Q: What is the target?

A: It is a bacterial protein containing a polymerase beta nucleotidyltransferase domain, and the sequence may cover just one domain. All structures and binding effects here are computational predictions, with no experimental measurements behind them.

Q: The target sequence is: MERRIAQALEPRDEVLEAYLFGSQATGAAQAHSDIDIAVYVDEARLVQSGYGYAAELAAHLMGALGTNEIDVVLLNRAPPVLYHRVLRDGRRILARDLRATTTREGYALSRYCDFLPQLSKMHAARRAAGSRAR

The starting binder, a nanobody, is: EVQLVESGGGLVQPGGSLTLSCAASGSTSSIVMMAWYRQAPGKKRELVAGILSDGYTFFMDSVKGRFTISRDNAKNSVYLQMNSLRAEDTAVYYCAAGLNPGFFRISGFDYWGQGTLVTVSS

The two are predicted to dock like this:
């Protein structure tokens, strides 16, 4: 599966790196298994960005792989928690320039680490609000 | 809740054209994505084309250049224009609506129509 995905993505020069990550880590039970593909793209090469590109790429991959259970995540627009989950649980299946790719991965980890204190503050504030029932 | 009703299917010769319609009713303001799927006998249901709330359209490779998709927001309707039809386009065509942007897999669509049959036969 991974080789077929990489082969389908290889001709698409705008795709700088790609990752296979999966609902298998989230407990999906279907025989076809959800296929979650994350890509980082050179947005300067896109006619349209955002969900439109992700939808078009998903449609292409569904045809190439013969399954409808494909989603594409555009890492350029992903929240830090999602990007980190892709790096933690996923597998890199394509990289055009490994140095550039690992630099972007490092930045994604930095964004995630910056987000962790905000998440902790939100949790502490929610706990405090719940205990103030006066 | 959303109800989707397809129409426009029928028998057509190879090289012909058909327009499929999908009328949405109910709580339609939450729909962010509409798509057409098709299922040929003995085959899995497959994505054909879709349209996002911002007007961006997408297509499976085998129909690009032959099919177009459009929306009429006043009628809450989506249209699939099918040109240069081939025998392999024979299928039941289903309209689908999704409430969650960024989920294009078939299980990510929340509402489905009953389907309309398109037969391409000489």
């Amino acid at each position: 599966m991974e080789r077929r995905i990489a082969q389908a993505l290889e001709p698409r020069d705008e795709v700088l790196e790609a990752y296979l990550f999966g609902s298998q880590a989230t407990g999906a039970a279907q025989a076809h298994s959800d296929i979650d593909i994350a890509v980082y793209v050179d947005e300067a090469r896109l006619v349209q960005s955002g969900y439109g590109y992700a939808a078009e790429l998903a449609a292409h991959l569904m045809g190439a792989l013969g399954t409808n259970e494909i989603d594409v995540v555009l890492l350029n627009r992903a929240p830090p928690v999602l990007y980190h989950r892709v790096l933690r649980d996923g597998r890199r299946i394509l990289a055009r320039d490994l140095r550039a790719t690992t630099t972007r991965e490092g930045y994604a980890l930095s964004r995630y680490c910056d987000f962790l204190p905000q998440l902790s503050k939100m949790h502490a504030a929610r706990r405090a609000a719940g205990s103030r029932a006066r | 809740e959303v109800q989707l009703v397809e129409s426009g299917g029928g028998l057509v010769q190879p090289g012909g054209s058909l327009t499929l319609s999908c009328a949405a009713s109910g709580s339609t303001s939450s729909i962010v994505m509409m798509a057409w799927y098709r299922q040929a006998p003995g085959k899995k249901r497959e994505l054909v084309a879709g349209i996002l709330s911002d007007g961006y359209t997408f297509f499976m490779d085998s129909v690009k250049g032959r099919f177009t998709i459009s929306r009429d927001n006043a009628k809450n309707s989506v249209y699939l224009q099918m040109n240069s039809l081939r025998a392999e386009d024979t299928a039941v065509y289903y309209c689908a609506a999704g409430l969650n942007p960024g989920f294009f897999r078939i299980s990510g669509f929340d509402y489905w129509g009953q389907g309309t049959l398109v037969t391409v036969s000489s």

Where do they meet?

A: The target site has a helical face, including Tyr51, Ala55, Glu56, Ala59 and Met62, beside a loop and strand running from Asn68 to Asp71. Its Asp34, Glu69 and Asp71 form an acidic patch. The binder's CDR2 and framework cover much of the helical face, while CDR3 also reaches the loop and strand. Numbering is sequential along each chain, not an antibody scheme. Each variant is compared with the reference, the best design so far.

Q: What does Phe104Tyr + Ser107Tyr do in CDR3?

A: The predicted effect is negative. In the reference, Phe104 rests on target Ala54, Ala55 and Ala58, and Ser107 hydrogen-bonds to target Glu69. The variant cannot be placed reliably. A hydroxyl may suit the alanine surface poorly, or a ring may crowd position 107.

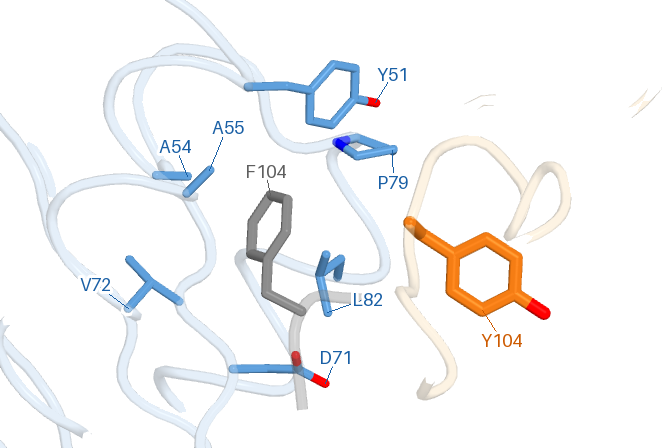
Phe104Tyr overlaid on the reference pose, with the old side chain gray, the new one orange, and target residues including Ala54, Ala55 and Asp71 blue. In every panel, a dashed line is a polar contact in that particular model; some don't hold up in repeat predictions, and the text doesn't count them.

Q: And Ile106His, in the same loop?

A: It is inferior by the score. Ile106 lies against target Asn68 and Glu69 and pairs its backbone with that of Asn68. With histidine the binding mode becomes uncertain, so in this setting the polar ring seems a poor substitute.

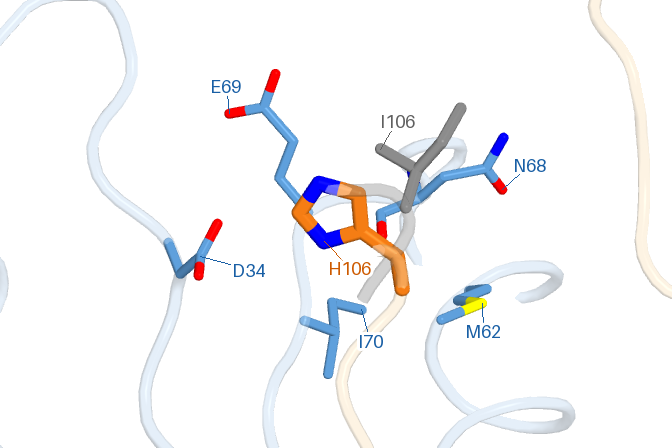
Ile106His near target Asn68, Glu69 and Ile70.

Q: What about Tyr56Ser in CDR2?

A: It is predicted to be very helpful, and becomes the reference. Tyrosine contacts target Gln48, Gly52 and Glu56 and hydrogen-bonds to the Gly52 backbone. Serine only grazes Gln48 and Gly52, and binder Leu47 loses a backbone hydrogen bond to target Asn68. These losses do not explain the gain; perhaps the large ring hinders the seating of its neighbours.

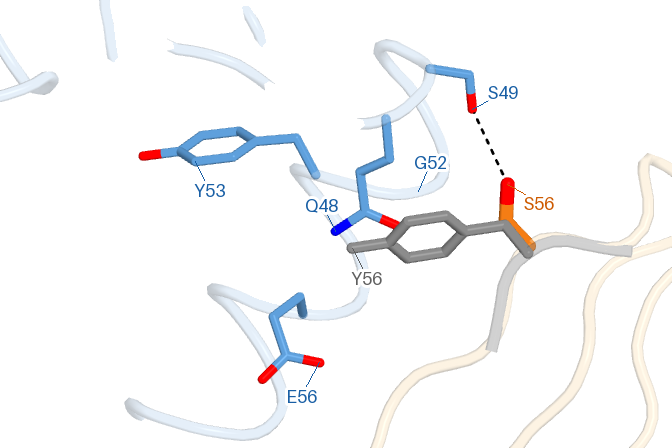
Tyr56Ser beside target Gln48, Ser49, Gly52 and Glu56.

Q: How does Phe103Leu + Phe104Val fare in CDR3?

A: The predicted effect is positive, and both mutations carry forward. Position 103 brushes target Asp71 either way. Phe104 spans target Tyr51, Ala54, Ala55 and Ala58, whereas valine keeps only Ala55. Binder residues 104 and 105 lose backbone hydrogen bonds to Asp71, but Arg105 gains a salt bridge to target Glu69. Smaller neighbours may let the arginine settle into the acidic patch, though neither mutation can be credited alone.

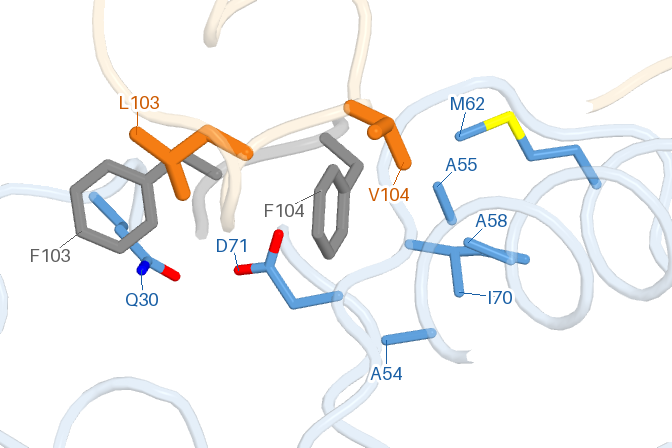
Phe103Leu + Phe104Val with target Ala54, Ala55, Ala58 and Asp71.

Q: What comes of Met33Leu + Met34Thr + Gly102Arg + Ile106His?

A: This variant is superior by the score and becomes the reference. Binder positions 33 and 34, in CDR1, have no lasting target contact before or after. In CDR3, Arg102 lies against target Tyr51, which glycine hardly reaches. His106 keeps the backbone pairing and contact with target Asn68 but leaves Glu69, which gains a backbone hydrogen bond with binder Ser107. Since Ile106His alone is unfavourable in the starting design, its effect may depend on context or be outweighed here.

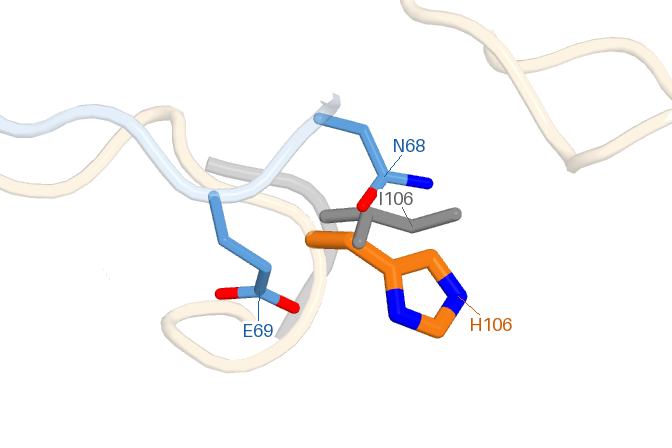
Ile106His next to target Asn68 and Glu69.

Q: And Val104Leu + His106Asn?

A: The pair is predicted to be very harmful. Leucine touches target Ala55 as valine does, but Asn106 only skims target Asn68 and Glu69, without the backbone pairing. Binder Arg105 also loses its salt bridge to Glu69. Either mutation might be shifting CDR3 off the target loop.

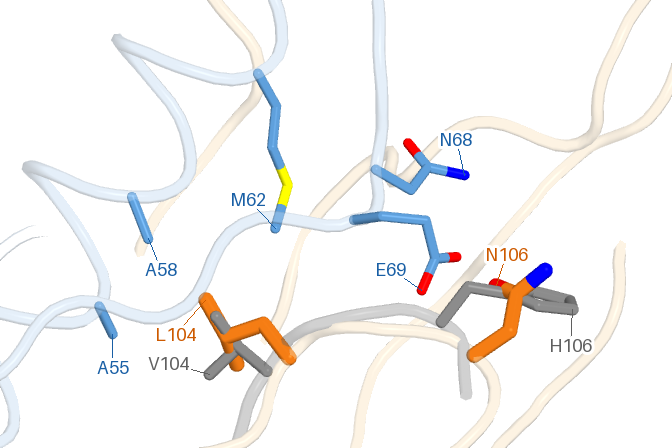
Val104Leu + His106Asn with target Ala55, Asn68 and Glu69.

Q: What about Thr57Ile + Leu103Tyr, in CDR2 and CDR3?

A: It is predicted to be harmless but no improvement, so the reference stays. Faint contacts become firmer: Ile57 makes a backbone hydrogen bond to target Gln48, and Tyr103 leans on target Asp71. Binder Arg102, however, comes off target Tyr51, which may cancel the gains.

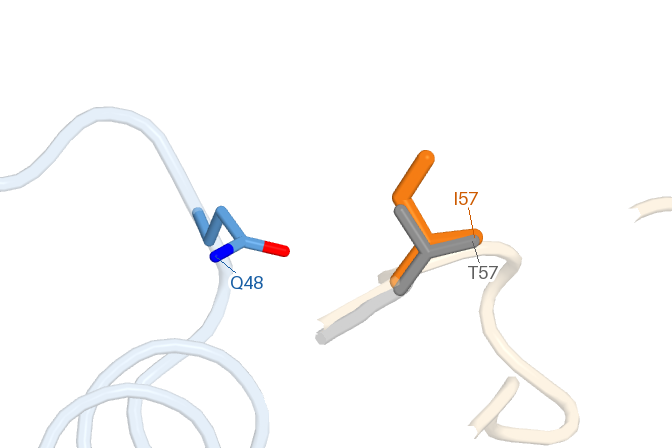
Thr57Ile beside target Gln48.

Q: What does Phe58Gln do in CDR2?

A: The predicted effect is strongly negative. Phe58 covers target Ala55 and Glu56, and with glutamine no dependable complex emerges. A flexible polar side chain probably cannot replace a broad nonpolar ring against this helix.

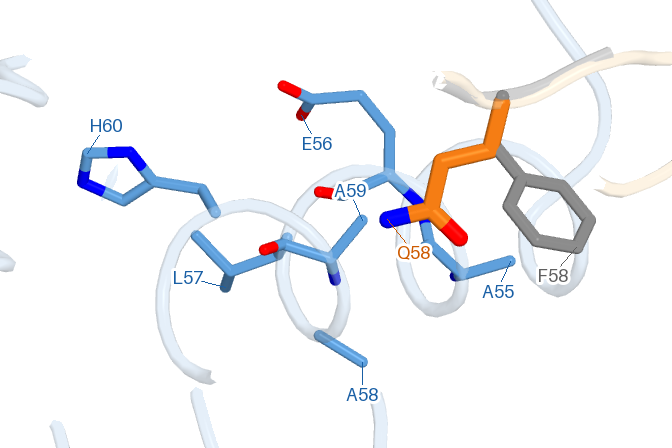
Phe58Gln overlaid on the reference pose, near target Ala55, Glu56 and Ala59.

Q: How about Phe59Tyr + Leu99Arg + Arg102Trp + His106Ala?

A: It is far inferior by the score. Position 59 in CDR2 still grazes target Ala59, and position 99 in CDR3 still has no steady partner. Trp102 extends the contact with target Tyr51 to Gly50 and Ala54, while Ala106 keeps the backbone bond to target Asn68 but loses the packing. That loss may matter, as may changes within the binder; the wider tryptophan contact does not rescue the set.

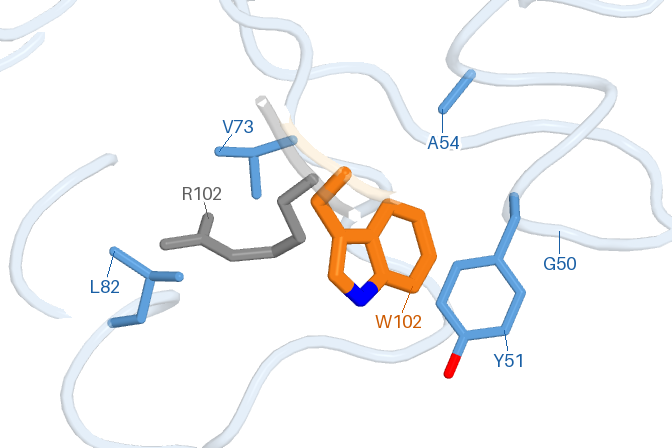
Arg102Trp with target Gly50, Tyr51 and Ala54.

Q: And Phe59Thr alone?

A: It is predicted to be very harmful. Phe59 scarcely meets target Ala59, yet threonine leaves the binder without a reliable placement. Target contacts do not explain this; the ring may support the binder's own structure around CDR2.

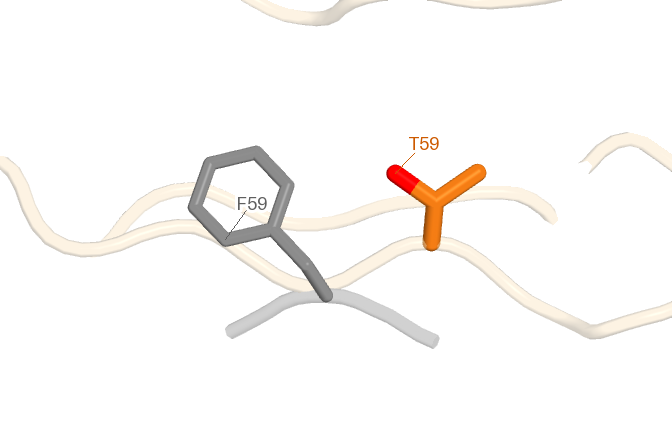
Phe59Thr, with no target residue close enough to be drawn.

Q: What happens with Asp54Pro + Ser56Gly + Phe58Thr + His106Trp?

A: The predicted effect is strongly negative. In the reference, CDR2 residues Asp54 and Ser56 hydrogen-bond to target Ser49, Phe58 covers the helix, and His106 meets target Asn68. The variant removes those polar groups and the phenyl ring while enlarging position 106, and its docking is unresolved. The blame cannot be divided among them.

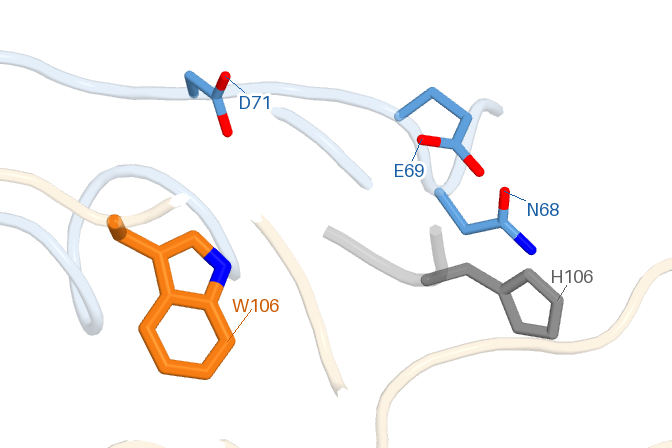
His106Trp overlaid on the reference pose, near target Asn68, Glu69 and Asp71.

Q: And Leu52Ile + Leu99Ser + Arg102Trp + His106Ala?

A: By the score, it is far inferior. Leu52 in CDR2 and Arg102 both rest against target Tyr51, His106 meets target Asn68, and Leu99 has no steady contact. The variant gives no trustworthy arrangement. Reshaping the surface around Tyr51 may contribute, but no mutation is isolated.

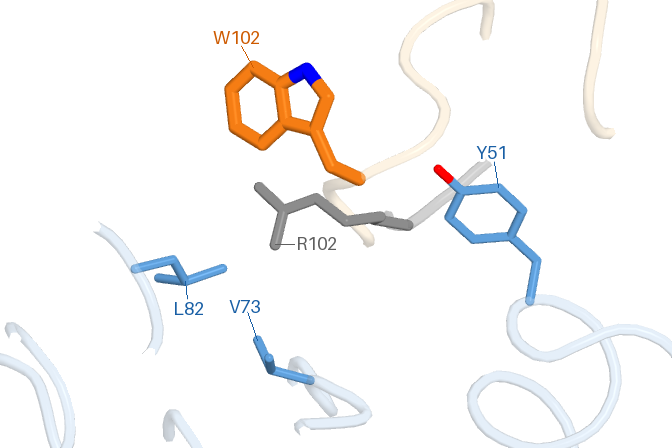
Arg102Trp overlaid on the reference pose, with target Tyr51, Val73 and Leu82.

Q: What of Ser56Asp + Phe59Ile + Pro101Ile + Arg105His?

A: The set is predicted to be very harmful. Arg105 forms salt bridges with target Asp34, Glu69 and Asp71, which a shorter, mostly neutral histidine is unlikely to maintain. The variant also alters Ser56 at target Ser49, Pro101 at target Tyr51 and the sensitive Phe59. With no clear pose, any of these could be responsible.

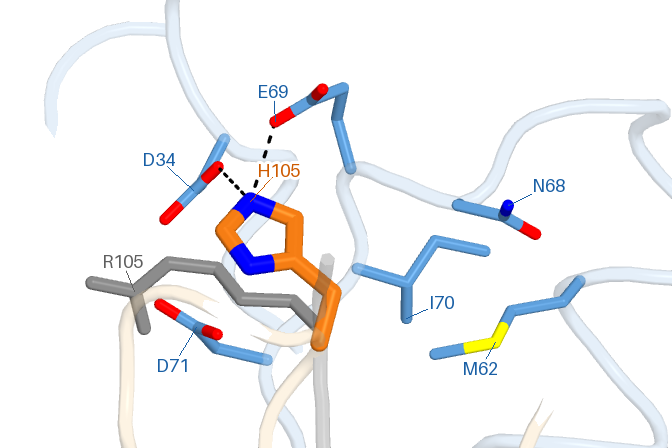
Arg105His with target Asp34, Glu69 and Asp71.

Q: How does Asp54Thr + Leu103Ile compare?

A: It is far inferior by the score. Asp54 hydrogen-bonds to target Ser49, Leu103 only brushes target Asp71, and the variant's position is uncertain. Both new side chains branch close to the backbone, which might distort their loops, and threonine may miss the hydrogen bond.

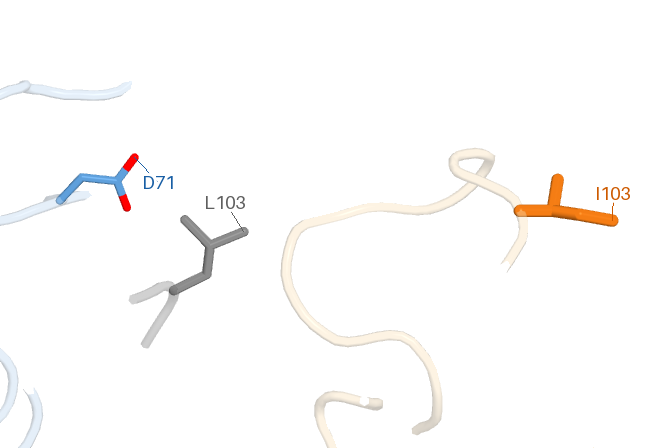
Leu103Ile overlaid on the reference pose, beside target Asp71.

Q: What does Ser107Gly do?

A: Its predicted effect is strongly negative. Ser107 holds target Glu69 through side-chain and backbone hydrogen bonds, and the glycine variant has no well-defined complex. Losing the hydroxyl and loosening CDR3 are both plausible causes.

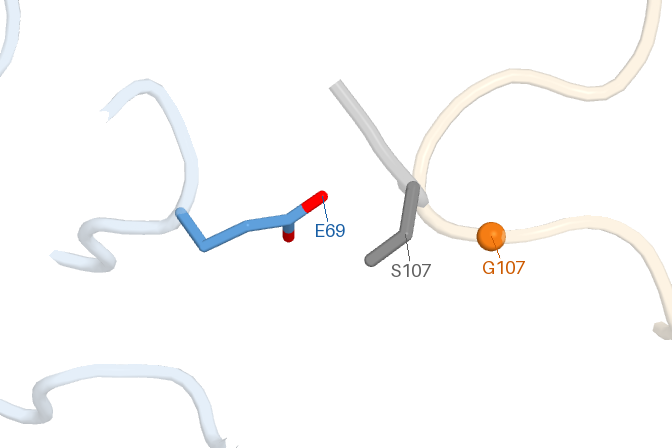
Ser107Gly overlaid on the reference pose, beside target Glu69.

Q: And His106Val?

A: It is about level by the score, so histidine stays. Valine preserves the backbone pairing and contact with target Asn68 and adds contact with Glu69, while binder Ser107 loses its backbone bond to Glu69. This suggests that backbone pairing and some packing matter more here than the histidine ring itself.

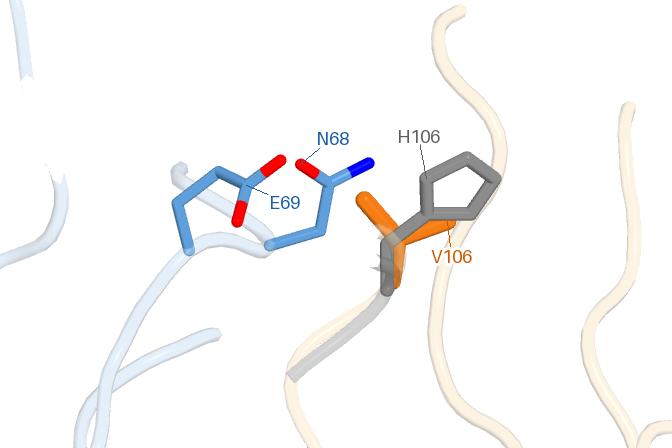
His106Val next to target Asn68 and Glu69.

Q: What about Phe58Asn?

A: It is predicted to be very harmful. The ring over target Ala55 and Glu56 is gone, and no convincing pose remains. As with glutamine, a polar amide seems unable to cover this part of the helix.

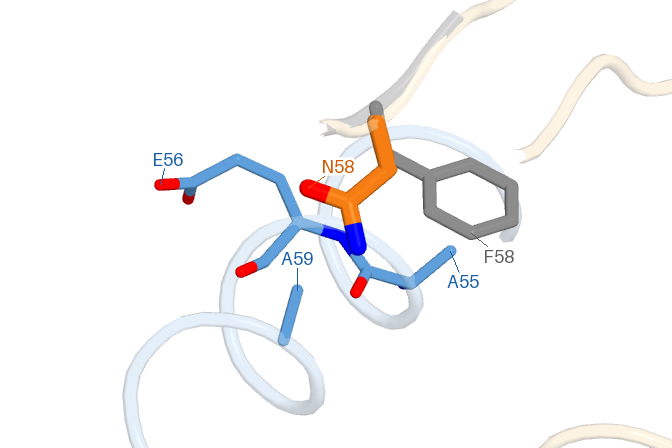
Phe58Asn overlaid on the reference pose, near target Ala55, Glu56 and Ala59.

Q: And Arg105Tyr + Ser107Tyr?

A: The predicted effect is strongly negative. The pair removes the positive charge facing target Asp34, Glu69 and Asp71 and puts a bulky ring where serine bonds to Glu69. The variant cannot be positioned with confidence, and either change could account for that.

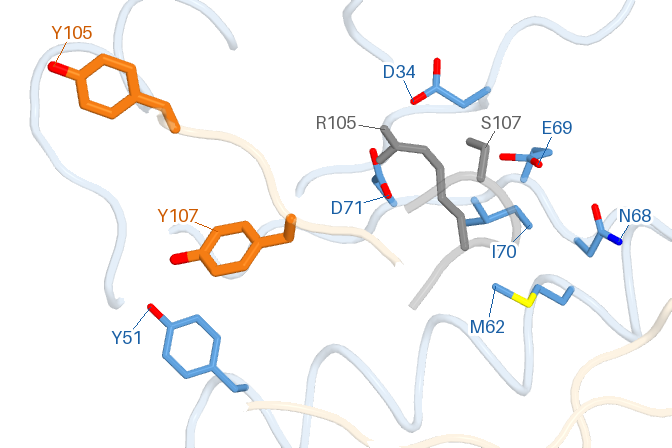
Arg105Tyr + Ser107Tyr overlaid on the reference pose, with target Asp34, Glu69 and Asp71.

Q: Which design is best overall?

A: The one carrying Met33Leu + Met34Thr + Tyr56Ser + Gly102Arg + Phe103Leu + Phe104Val + Ile106His. It is far superior to the start by the score, with a confidently predicted interface.

Its sequence is: EVQLVESGGGLVQPGGSLTLSCAASGSTSSIVLTAWYRQAPGKKRELVAGILSDGSTFFMDSVKGRFTISRDNAKNSVYLQMNSLRAEDTAVYYCAAGLNPRLVRHSGFDYWGQGTLVTVSS

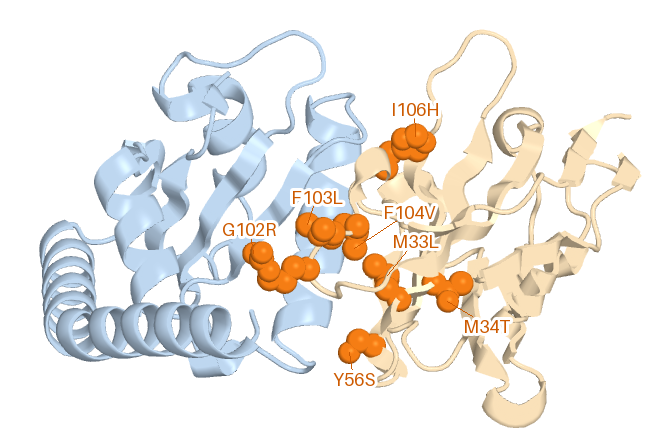
The whole final complex, with the target pale blue, the binder pale orange and side chains that differ from the start as orange spheres.

Q: What does this target want from a binder?

A: On the helical face, the predictions favour nonpolar cover: binder Phe58 over target Ala55 and Glu56, a compact Val104 at Ala55, and binder Leu52, Pro101 and Arg102 around target Tyr51. Position 56 does much better as a small serine, which joins binder Asp54 in bonding to target Ser49. From the framework, Leu47 covers target Ala59 and Met62, Asp61 and Lys64 pair with target His60 and Glu56, and Tyr37 and Arg45 meet target Asn68.

At the acidic patch and adjoining loop, they favour a positive Arg105, a small hydrogen-bonding Ser107, and a medium-sized residue at 106, histidine or valine in the final setting, whose backbone pairs with target Asn68.

Single mutations argue against tyrosine at binder position 56, amides at 58, threonine at 59 and glycine at 107. Replacing Arg105 or Asp54 also looks risky, though that evidence comes only from combined mutations. More contact alone does not ensure better predicted binding.